How does a binder grip a surface where greasy side chains lie right beside acidic ones? That is the problem posed by this site on Ata19, a protein from Actinomycetes. Covering leucine, isoleucine and phenylalanine releases water favorably, but covering a nearby aspartate or glutamate is costly unless it finds a polar partner.

The target sequence is: MTATDDTRRDHVIELVKKALADRPHIADPDSLTADTPLGAAGVDSLDLIVIFSYFEKHWAIPFDDDVLDPGLFDTFGSLAATLLAQADAHGRELV

The starting binder, a helical miniprotein of 77 residues, is: SNEAKEIKKEIEEQKEIVKELIKNEKASEEAIKELLEQNQKIDKKIKKVPKEEYEELKFMLIAAAILIIKLIFRYLQ

Predicted starting complex, target first:
């Protein structure tokens, strides 16, 4: 179960990289891992808006402010886990 | 610090503007662009604040960003 969750989380990280593909200030995608802090990669609040808009557009995942937790947006791993949890809660499969 | 207090005020003002736009169904490309630019400007200010105050301000700005995402969703419908 944990290994399956890690695989799905890593897939979501790849989707996040796709969402940011047009953002030129983001660090080299090949250097980004689940442990990489979003701030270290150059991700700001606008980039978070871009990421969430991408996921809403492609998978219709709702954006609720009650999912706010400072730790949820610390690293690419925590961000991906948040997106995955929201997708699971709403029956979406992130392919 | 005084810098953190001013940033908190800017964030709360942005949140109120976005809430008003959602309430009045006034989402527009122009309003969204202005909010995104302001949000980015605030983010740059937060990065200059001492580390111990940074996490609270980051949380507050993410909350404002979530409201902007909701506004964008209303616009795209």
């Amino acid at each position: 179960m944990t290994a399956t969750d890690d695989t799905r989380r890593d897939h979501v990280i790849e989707l996040v990289k796709k969402a940011l593909a047009d953002r030129p200030h983001i660090a080299d995608p090949d250097s980004l891992t689940a442990d990489t802090p979003l701030g270290a990669a150059g991700v700001d609040s606008l980039d978070l808006i871009v990421i969430f808009s991408y996921f809403e557009k492609h998978w219709a995942i709702p954006f609720d402010d009650d999912v706010l937790d400072p730790g949820l947006f610390d690293t690419f791993g925590s961000l991906a886990a948040t997106l995955l949890a929201q997708a699971d809660a709403h029956g979406r499969e992130l392919v | 610090s005084n810098e953190a207090k001013e940033i908190k005020k800017e964030i709360e003002e942005q949140k109120e503007i976005v809430k008003e736009l959602i309430k009045n169904e006034k989402a527009s490309e122009e309003a969204i662009k202005e909010l995104l630019e302001q949000n980015q400007k605030i983010d740059k200010k937060i990065k200059k604040v001492p580390k111990e105050e940074y996490e609270e301000l980051k949380f507050m700005l993410i909350a404002a960003a979530i409201l902007i995402i909701k506004l964008i969703f209303r616009y795209l419908q």

All structures and outcomes here are forecasts from computer modelling, and real binding may differ. Each mutant is made from, and compared with, the best design so far, called the template. Every swap is in the binder, whose second and third helices face the target.

What happens with Asp43Gly, Phe59Leu and Leu61Lys together? The mutant is predicted to bind more weakly. In the template, Asp43 sits near the like charge of target Asp44, Phe59 rests on target Leu68, Asp69 and Pro70, and Leu61 lies against target Ser45. The mutant cannot be placed reliably, so its contacts are unknown. Any relief of charge repulsion seems outweighed by other effects.

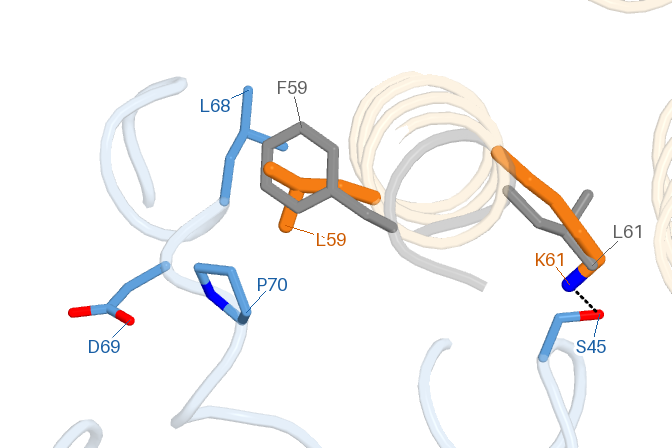
Phe59Leu and Leu61Lys are shown near target Ser45, Leu68, Asp69 and Pro70, with old side chains gray, new ones orange and target residues blue. Dashes in these pictures mark polar contacts in a single prediction; some don't hold up in repeat predictions, and the text doesn't count them.

How do Asn39Gln, Lys47Tyr and Ile66Arg fare? They come out behind in the prediction. Asn39 starts with a hydrogen bond to target Ser45, Lys47 has no lasting contact, and Ile66 lies against target Asp65 and Leu68. The new arrangement is uncertain, though putting arginine's charge beside a leucine is a plausible cost.

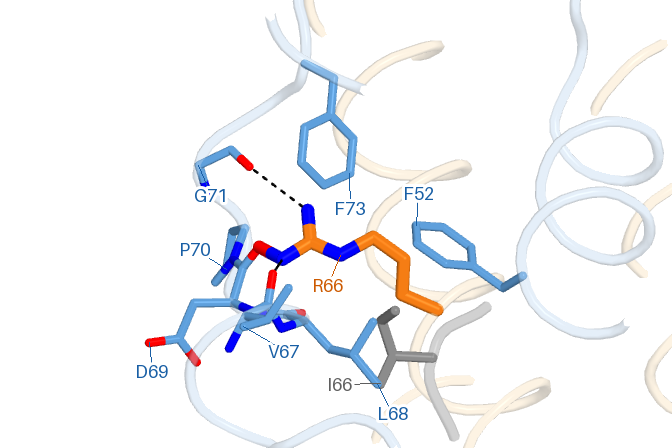
Ile66Arg is shown with target Phe52, Leu68, Pro70 and Phe73.

What about Lys58Arg, Leu61His and Lys70Met? The set is predicted to be harmless, but brings no gain and is not kept. Lys58 only grazes target Phe73, Leu61 meets target Ser45, and Lys70 forms a salt bridge with target Asp65. Methionine cannot make that bridge, which may therefore be dispensable, although the mutant's position is too uncertain to rule out compensation.

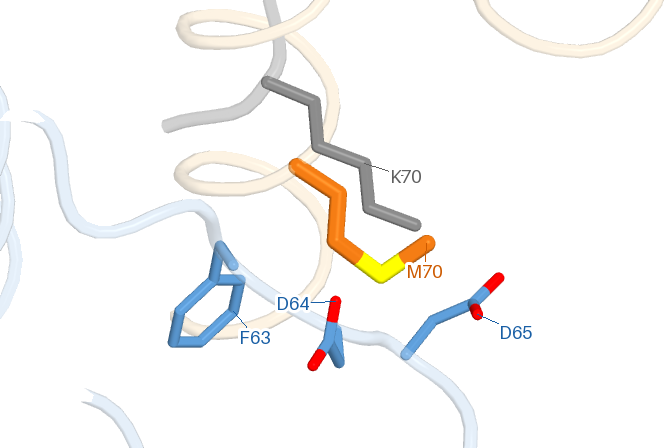
Lys70Met is shown beside target Phe63, Asp64 and Asp65.

What do three aromatic swaps, Leu61Tyr, Ile69Phe and Lys70Tyr, do? Predicted affinity is lower. Rings replace the side chains that meet target Ser45, the Ile49 and Phe52 pair, and Asp65, respectively. No dependable model of the complex emerges. The added bulk may crowd the third helix off the surface, but no single ring can be blamed.

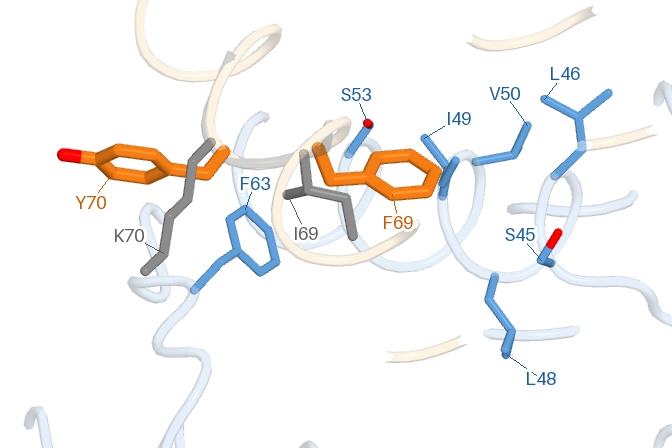
Ile69Phe and Lys70Tyr, laid onto the template's pose, are shown with target Leu48, Ile49, Ser53 and Phe63.

How does the binder respond to Ala63Glu, Ile66Met and Ile69Val? This mutant comes out ahead in the prediction and becomes the template. Met66 keeps the contact with target Leu68 and trades target Asp65 for Phe52, a more natural partner for a flexible, nonpolar chain. Val69 still covers target Ile49 and Phe52, while position 63 stays peripheral, brushing target Pro70 instead of Leu68. Binder Phe73 also adds target Ile61 and Pro62 to its contact with Glu56. A closer hydrophobic fit is a reasonable explanation, with the credit shared among the swaps.

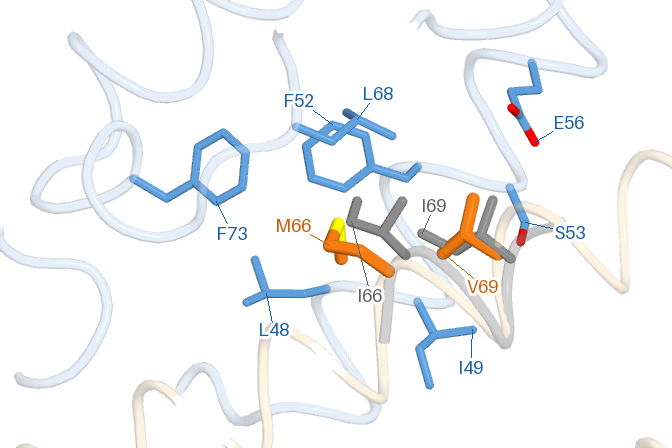
Ile69Val and Ile66Met are shown among target Leu48, Ile49, Phe52 and Leu68.

What follows from Lys58Leu, Phe59Tyr and Phe73Pro? They are predicted to weaken binding greatly. In the template, Lys58 has no steady partner, Phe59 sits on target Pro70, and binder Phe73 covers target Glu56, Ile61 and Pro62. The mutant finds no trustworthy position. Proline is the main suspect, since it both removes a broad contact surface and lacks the backbone NH that a helix needs.

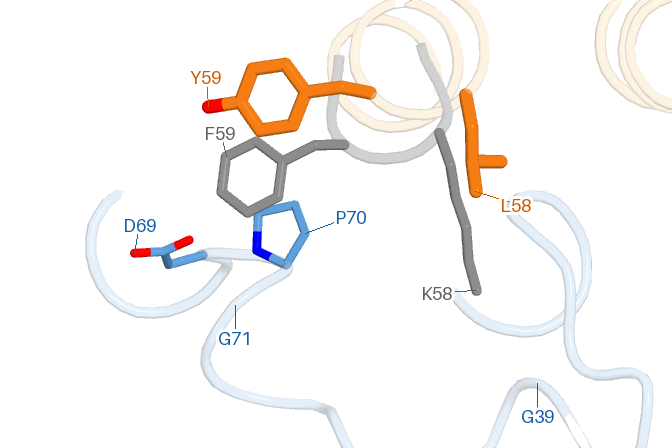
Phe59Tyr and Lys58Leu are shown near target Gly39, Asp69, Pro70 and Gly71.

And with Gln40Arg, Lys70Leu and Ile72Glu? The combination is predicted to be very harmful. Gln40 had rested on target Leu46, Lys70 had paired with target Asp65, and Ile72 had lightly touched target Ile49 and Ser53. Where the replacements sit is unresolved. Two new charges near hydrophobic target residues could be costly, on top of the lost salt bridge.

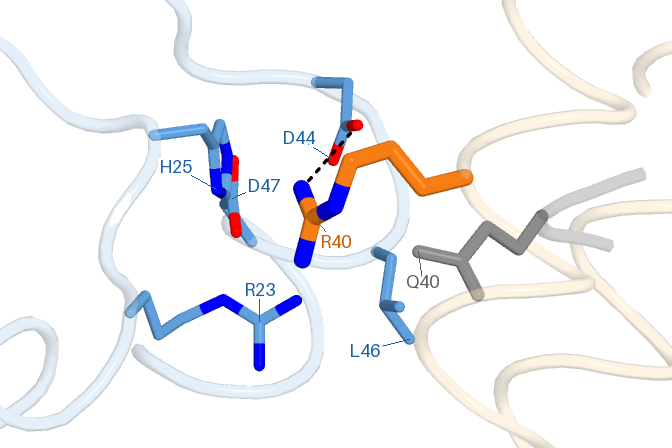
Gln40Arg is shown with target Arg23, His25, Asp44, Leu46 and Asp47.

What does Met66Arg do alone? It is predicted to weaken binding. Methionine nestles against target Phe52 and Leu68, whereas the arginine mutant has no well-defined placement. Arginine here has now accompanied a setback twice, suggesting that this spot prefers a nonpolar side chain despite the acidic residues nearby.

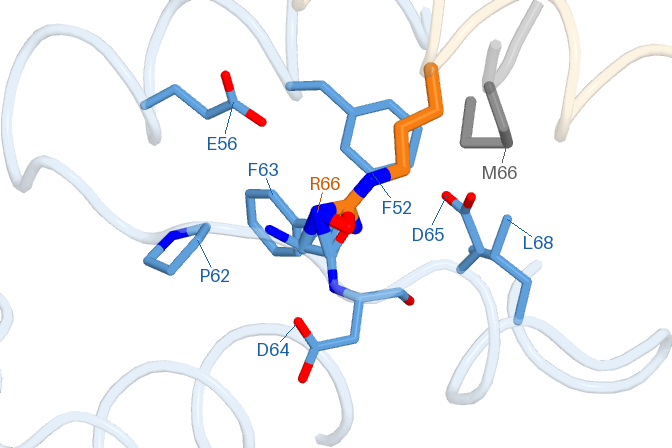
Met66Arg is shown with target Phe52, Glu56, Asp65 and Leu68.

What is the effect of Ile68Gln? The mutant is predicted to bind more weakly. Gln68 still lies on target Ile49, but an amide is probably a poorer cover for a hydrocarbon than isoleucine is. Meanwhile, target Ser45 loses its hydrogen bond from binder Asn39 and gains one from binder Asp43. Keeping a contact need not mean keeping its quality.

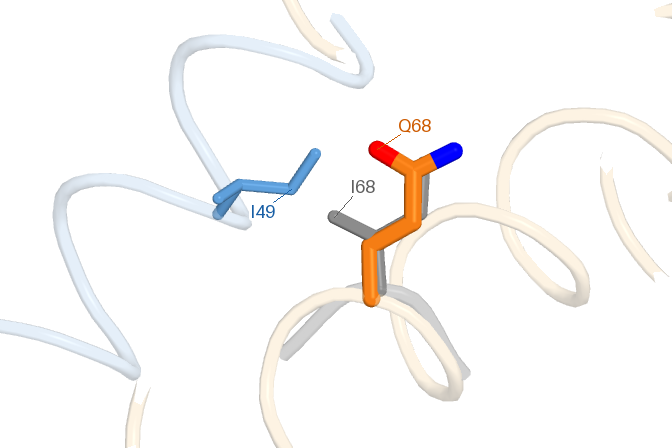
Ile68Gln is shown against target Ile49.

Where do Ile68Val, Val69Ile and Phe73Asp lead? Predicted affinity falls. The first two reshuffle the bulk that covers target Ile49 and Phe52. The third replaces the ring on target Glu56, Ile61 and Pro62 with a short acid. Repulsion from Glu56 and lost packing are likely costs, but the mutant's geometry is too doubtful to confirm either.

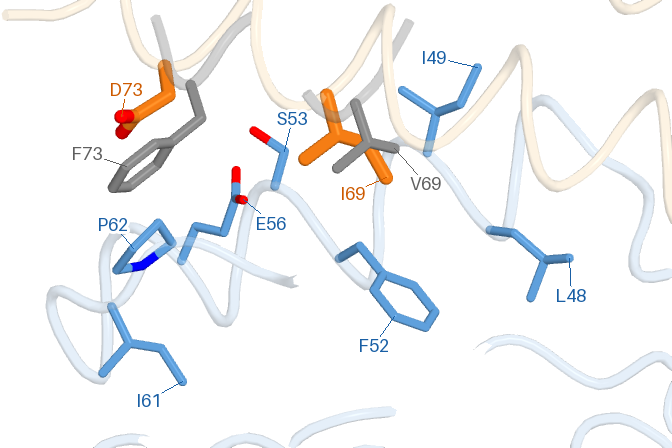
Val69Ile and Phe73Asp are shown with target Ile49, Phe52, Glu56, Ile61 and Pro62.

How does Val69His compare with the template? It comes out behind in the prediction. Valine touches target Ile49 and Phe52; histidine keeps Phe52 but leaves Ile49 to lean on, and hydrogen bond with, target Glu56. Binder Ala65 gains contact with target Ser45, yet binder Ile68 loses target Ile49 and binder Phe73 loses target Ile61. The new hydrogen bond apparently does not repay the lost hydrophobic packing.

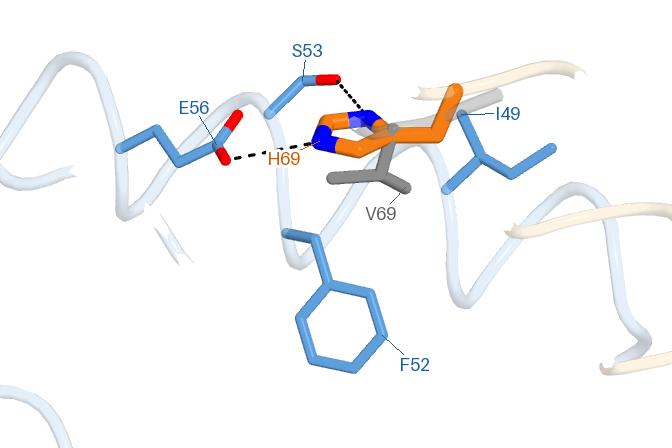
Val69His is shown with target Ile49, Phe52, Ser53 and Glu56.

What comes of Phe59Glu? The swap is predicted to be helpful, and this mutant is the new template. Phenylalanine rests on target Pro70, while glutamate merely skims it and gains no partner. The contacts do not explain the improvement. Perhaps this edge position is exposed enough to suit a water-loving side chain.

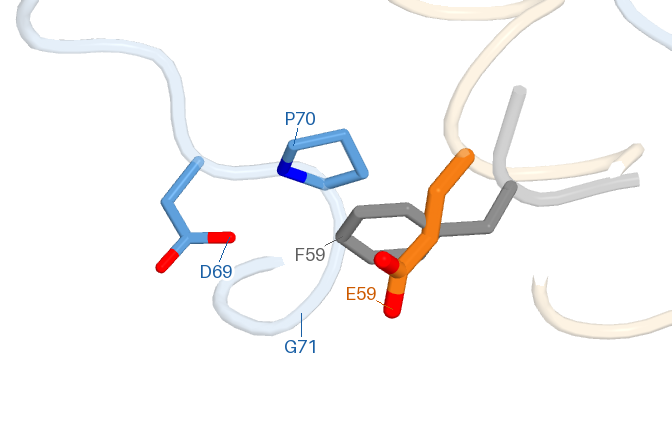
Phe59Glu is shown near target Asp69, Pro70 and Gly71.

What do Asp43His, Met66Tyr and Leu67His bring? Predicted affinity is far lower. Although close to target Asp44, Asp43 in this template touches target Ser45 and hydrogen bonds to its backbone. Met66 meets target Phe52 and Leu68, and Leu67 just reaches target Asp65. The mutant has no reliable bound arrangement. Losing the aspartate's bond or crowding position 66 could each contribute.

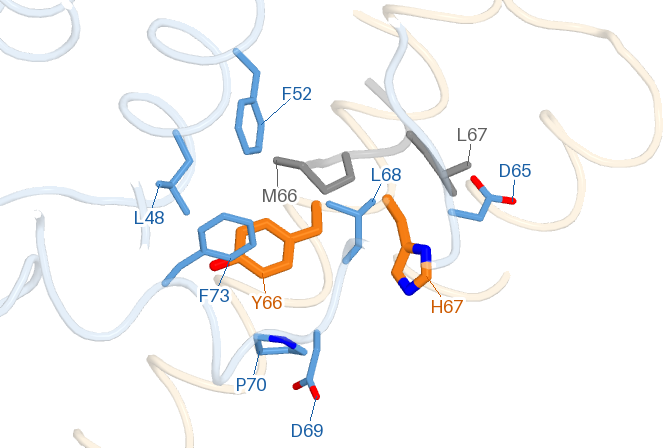
Met66Tyr and Leu67His are shown with target Leu48, Phe52, Asp65 and Leu68.

What happens when Leu61Gly removes a side chain? The mutant falls far behind in the prediction and cannot be positioned with confidence. Leucine's only target partner is Ser45, which seems too little to account for so large a loss. Glycine may also loosen the third helix or its packing within the binder.

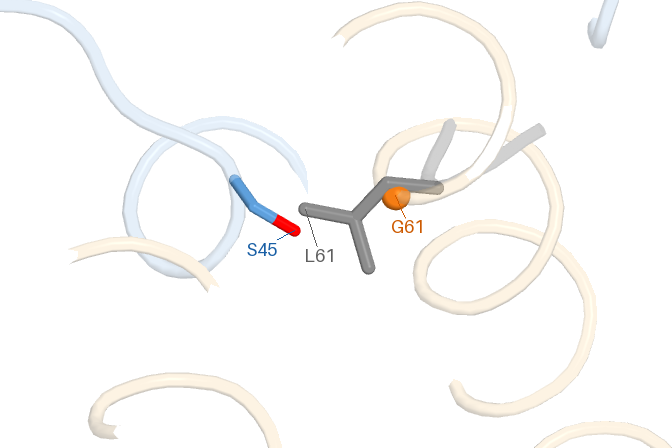
Leu61Gly is shown beside target Ser45.

What does the larger side chain of Ile68Trp do? It is predicted to weaken binding sharply. Isoleucine sits against target Ile49, and with tryptophan no convincing complex is found. Taken with the glutamine mutant, this suggests that position 68 needs both nonpolar character and modest size.

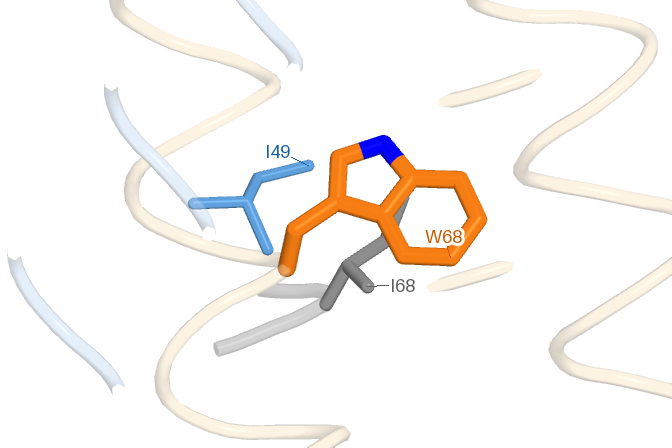
Ile68Trp is shown next to target Ile49.

How do Lys19Glu, Asn39Gln and Phe73Trp fare together? The mutant is predicted to bind much more tightly, and it takes over as the template. Trp73 retains target Glu56, Ile61 and Pro62 and extends to Ala60, as suits a broader ring. The longer Gln39 keeps the hydrogen bond to target Ser45 and adds packing on target Ile49. Binder Asp43 gains hydrogen bonds to target Ser45 and the backbone of target Leu46. Position 19, in the first helix, has no steady target contact either way. Both ends of the interface seem better fastened, but no swap is isolated, and Asn39Gln also appeared in an earlier mutant that fell behind.

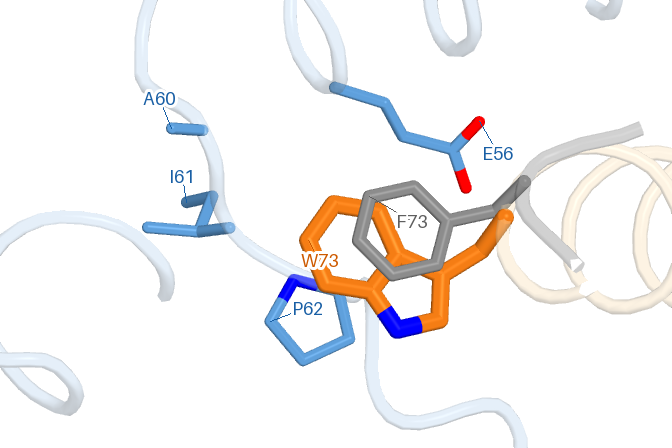
Phe73Trp is shown with target Glu56, Ala60, Ile61 and Pro62.

What does Leu76Pro do, near the binder's C-terminus? It is predicted to be very harmful. Leucine leans on target Lys57, probably on its hydrocarbon stem, while proline makes no lasting contact. Binder Glu63 settles onto target Pro70, without making up the loss. Proline may also distort the helical turn next to Trp73.

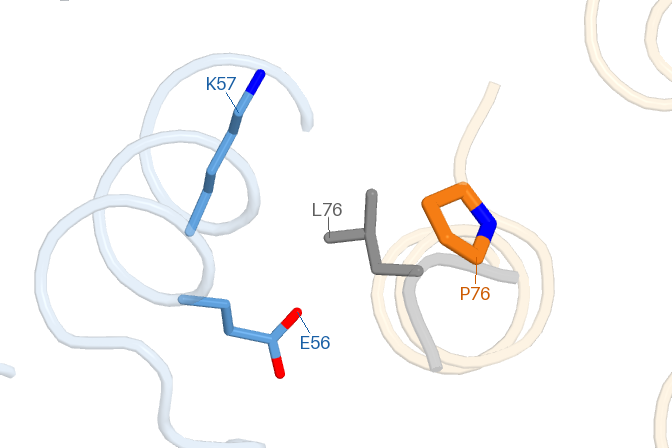
Leu76Pro is shown near target Glu56 and Lys57.

What results from Ile62Phe, Ile72Lys and Trp73Lys? The mutant comes out far behind in the prediction, despite several new interactions. Phe62 keeps target Leu48 and Pro70 but trades target Phe73 for Asp44 and Ser45. Lys72 hydrogen bonds to target Ser53, where isoleucine had packed. Lys73 forms a salt bridge with target Asp65 and a hydrogen bond to the backbone of target Phe63, but of tryptophan's partners it keeps only Pro62.

Elsewhere, binder Glu63 and Met66 gain target Pro70 and binder Val69 gains target Leu68, while binder Gln39 loses target Ile49 and binder Asp43 loses its bond to target Leu46. The interface appears to shift, and the new polar links probably cannot replace the packing given up.

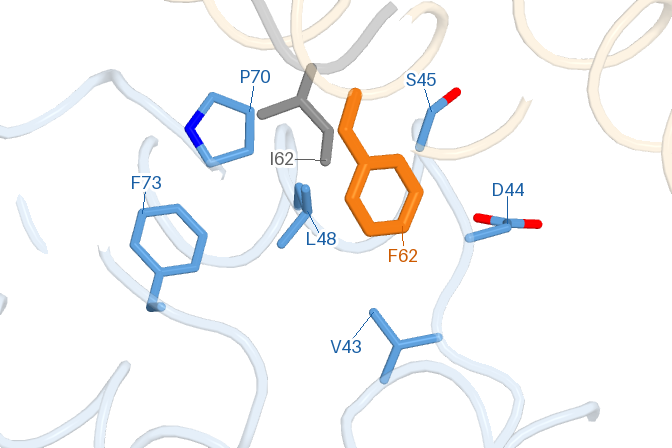
Ile62Phe is shown among target Asp44, Ser45, Leu48, Pro70 and Phe73.

The best design overall carries Lys19Glu, Asn39Gln, Phe59Glu, Ala63Glu, Ile66Met, Ile69Val and Phe73Trp. Its predicted affinity is far higher than that of the starting binder, and its interface is modelled with confidence.

Its sequence is: SNEAKEIKKEIEEQKEIVEELIKNEKASEEAIKELLEQQQKIDKKIKKVPKEEYEELKEMLIEAAMLIVKLIWRYLQ

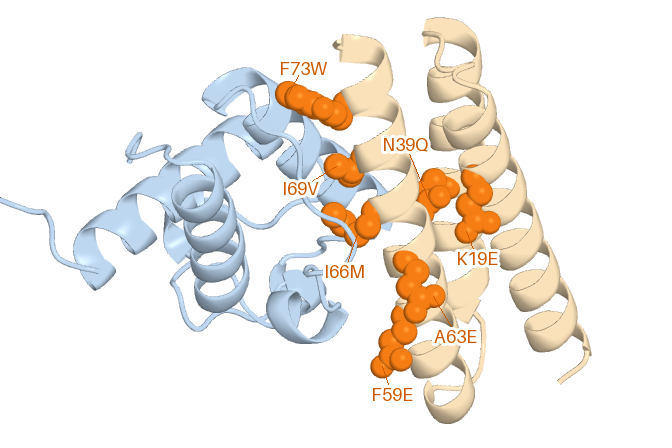
The whole final complex is shown with the target pale blue, the binder pale orange and the side chains that differ from the start as orange spheres.

For this target, the predictions favor a well-fitted hydrophobic center presented by an intact third helix. Binder Ile62, Ala65, Met66, Ile68 and Val69 cover target Leu48, Ile49, Phe52, Leu68 and Phe73, helped by binder Leu36 on target Leu46 and Ile49. Flexible methionine suits position 66, and compact aliphatic side chains suit 68 and 69.

At one end, the favored design spreads a large aromatic at 73 over target Glu56 and Ala60 to Pro62, with Leu76 against target Lys57. At the other, binder Gln39 and Asp43 supply hydrogen bonds around target Ser45, which binder Leu61 also covers. Position 59 does better as glutamate than as phenylalanine, and the salt bridge from binder Lys70 to target Asp65 is retained without being shown to be essential.

The predictions argue against charged or polar groups in the center, oversized rings at 68, and glycine or proline in the third helix. They also disfavor giving up hydrophobic packing to gain a hydrogen bond or salt bridge.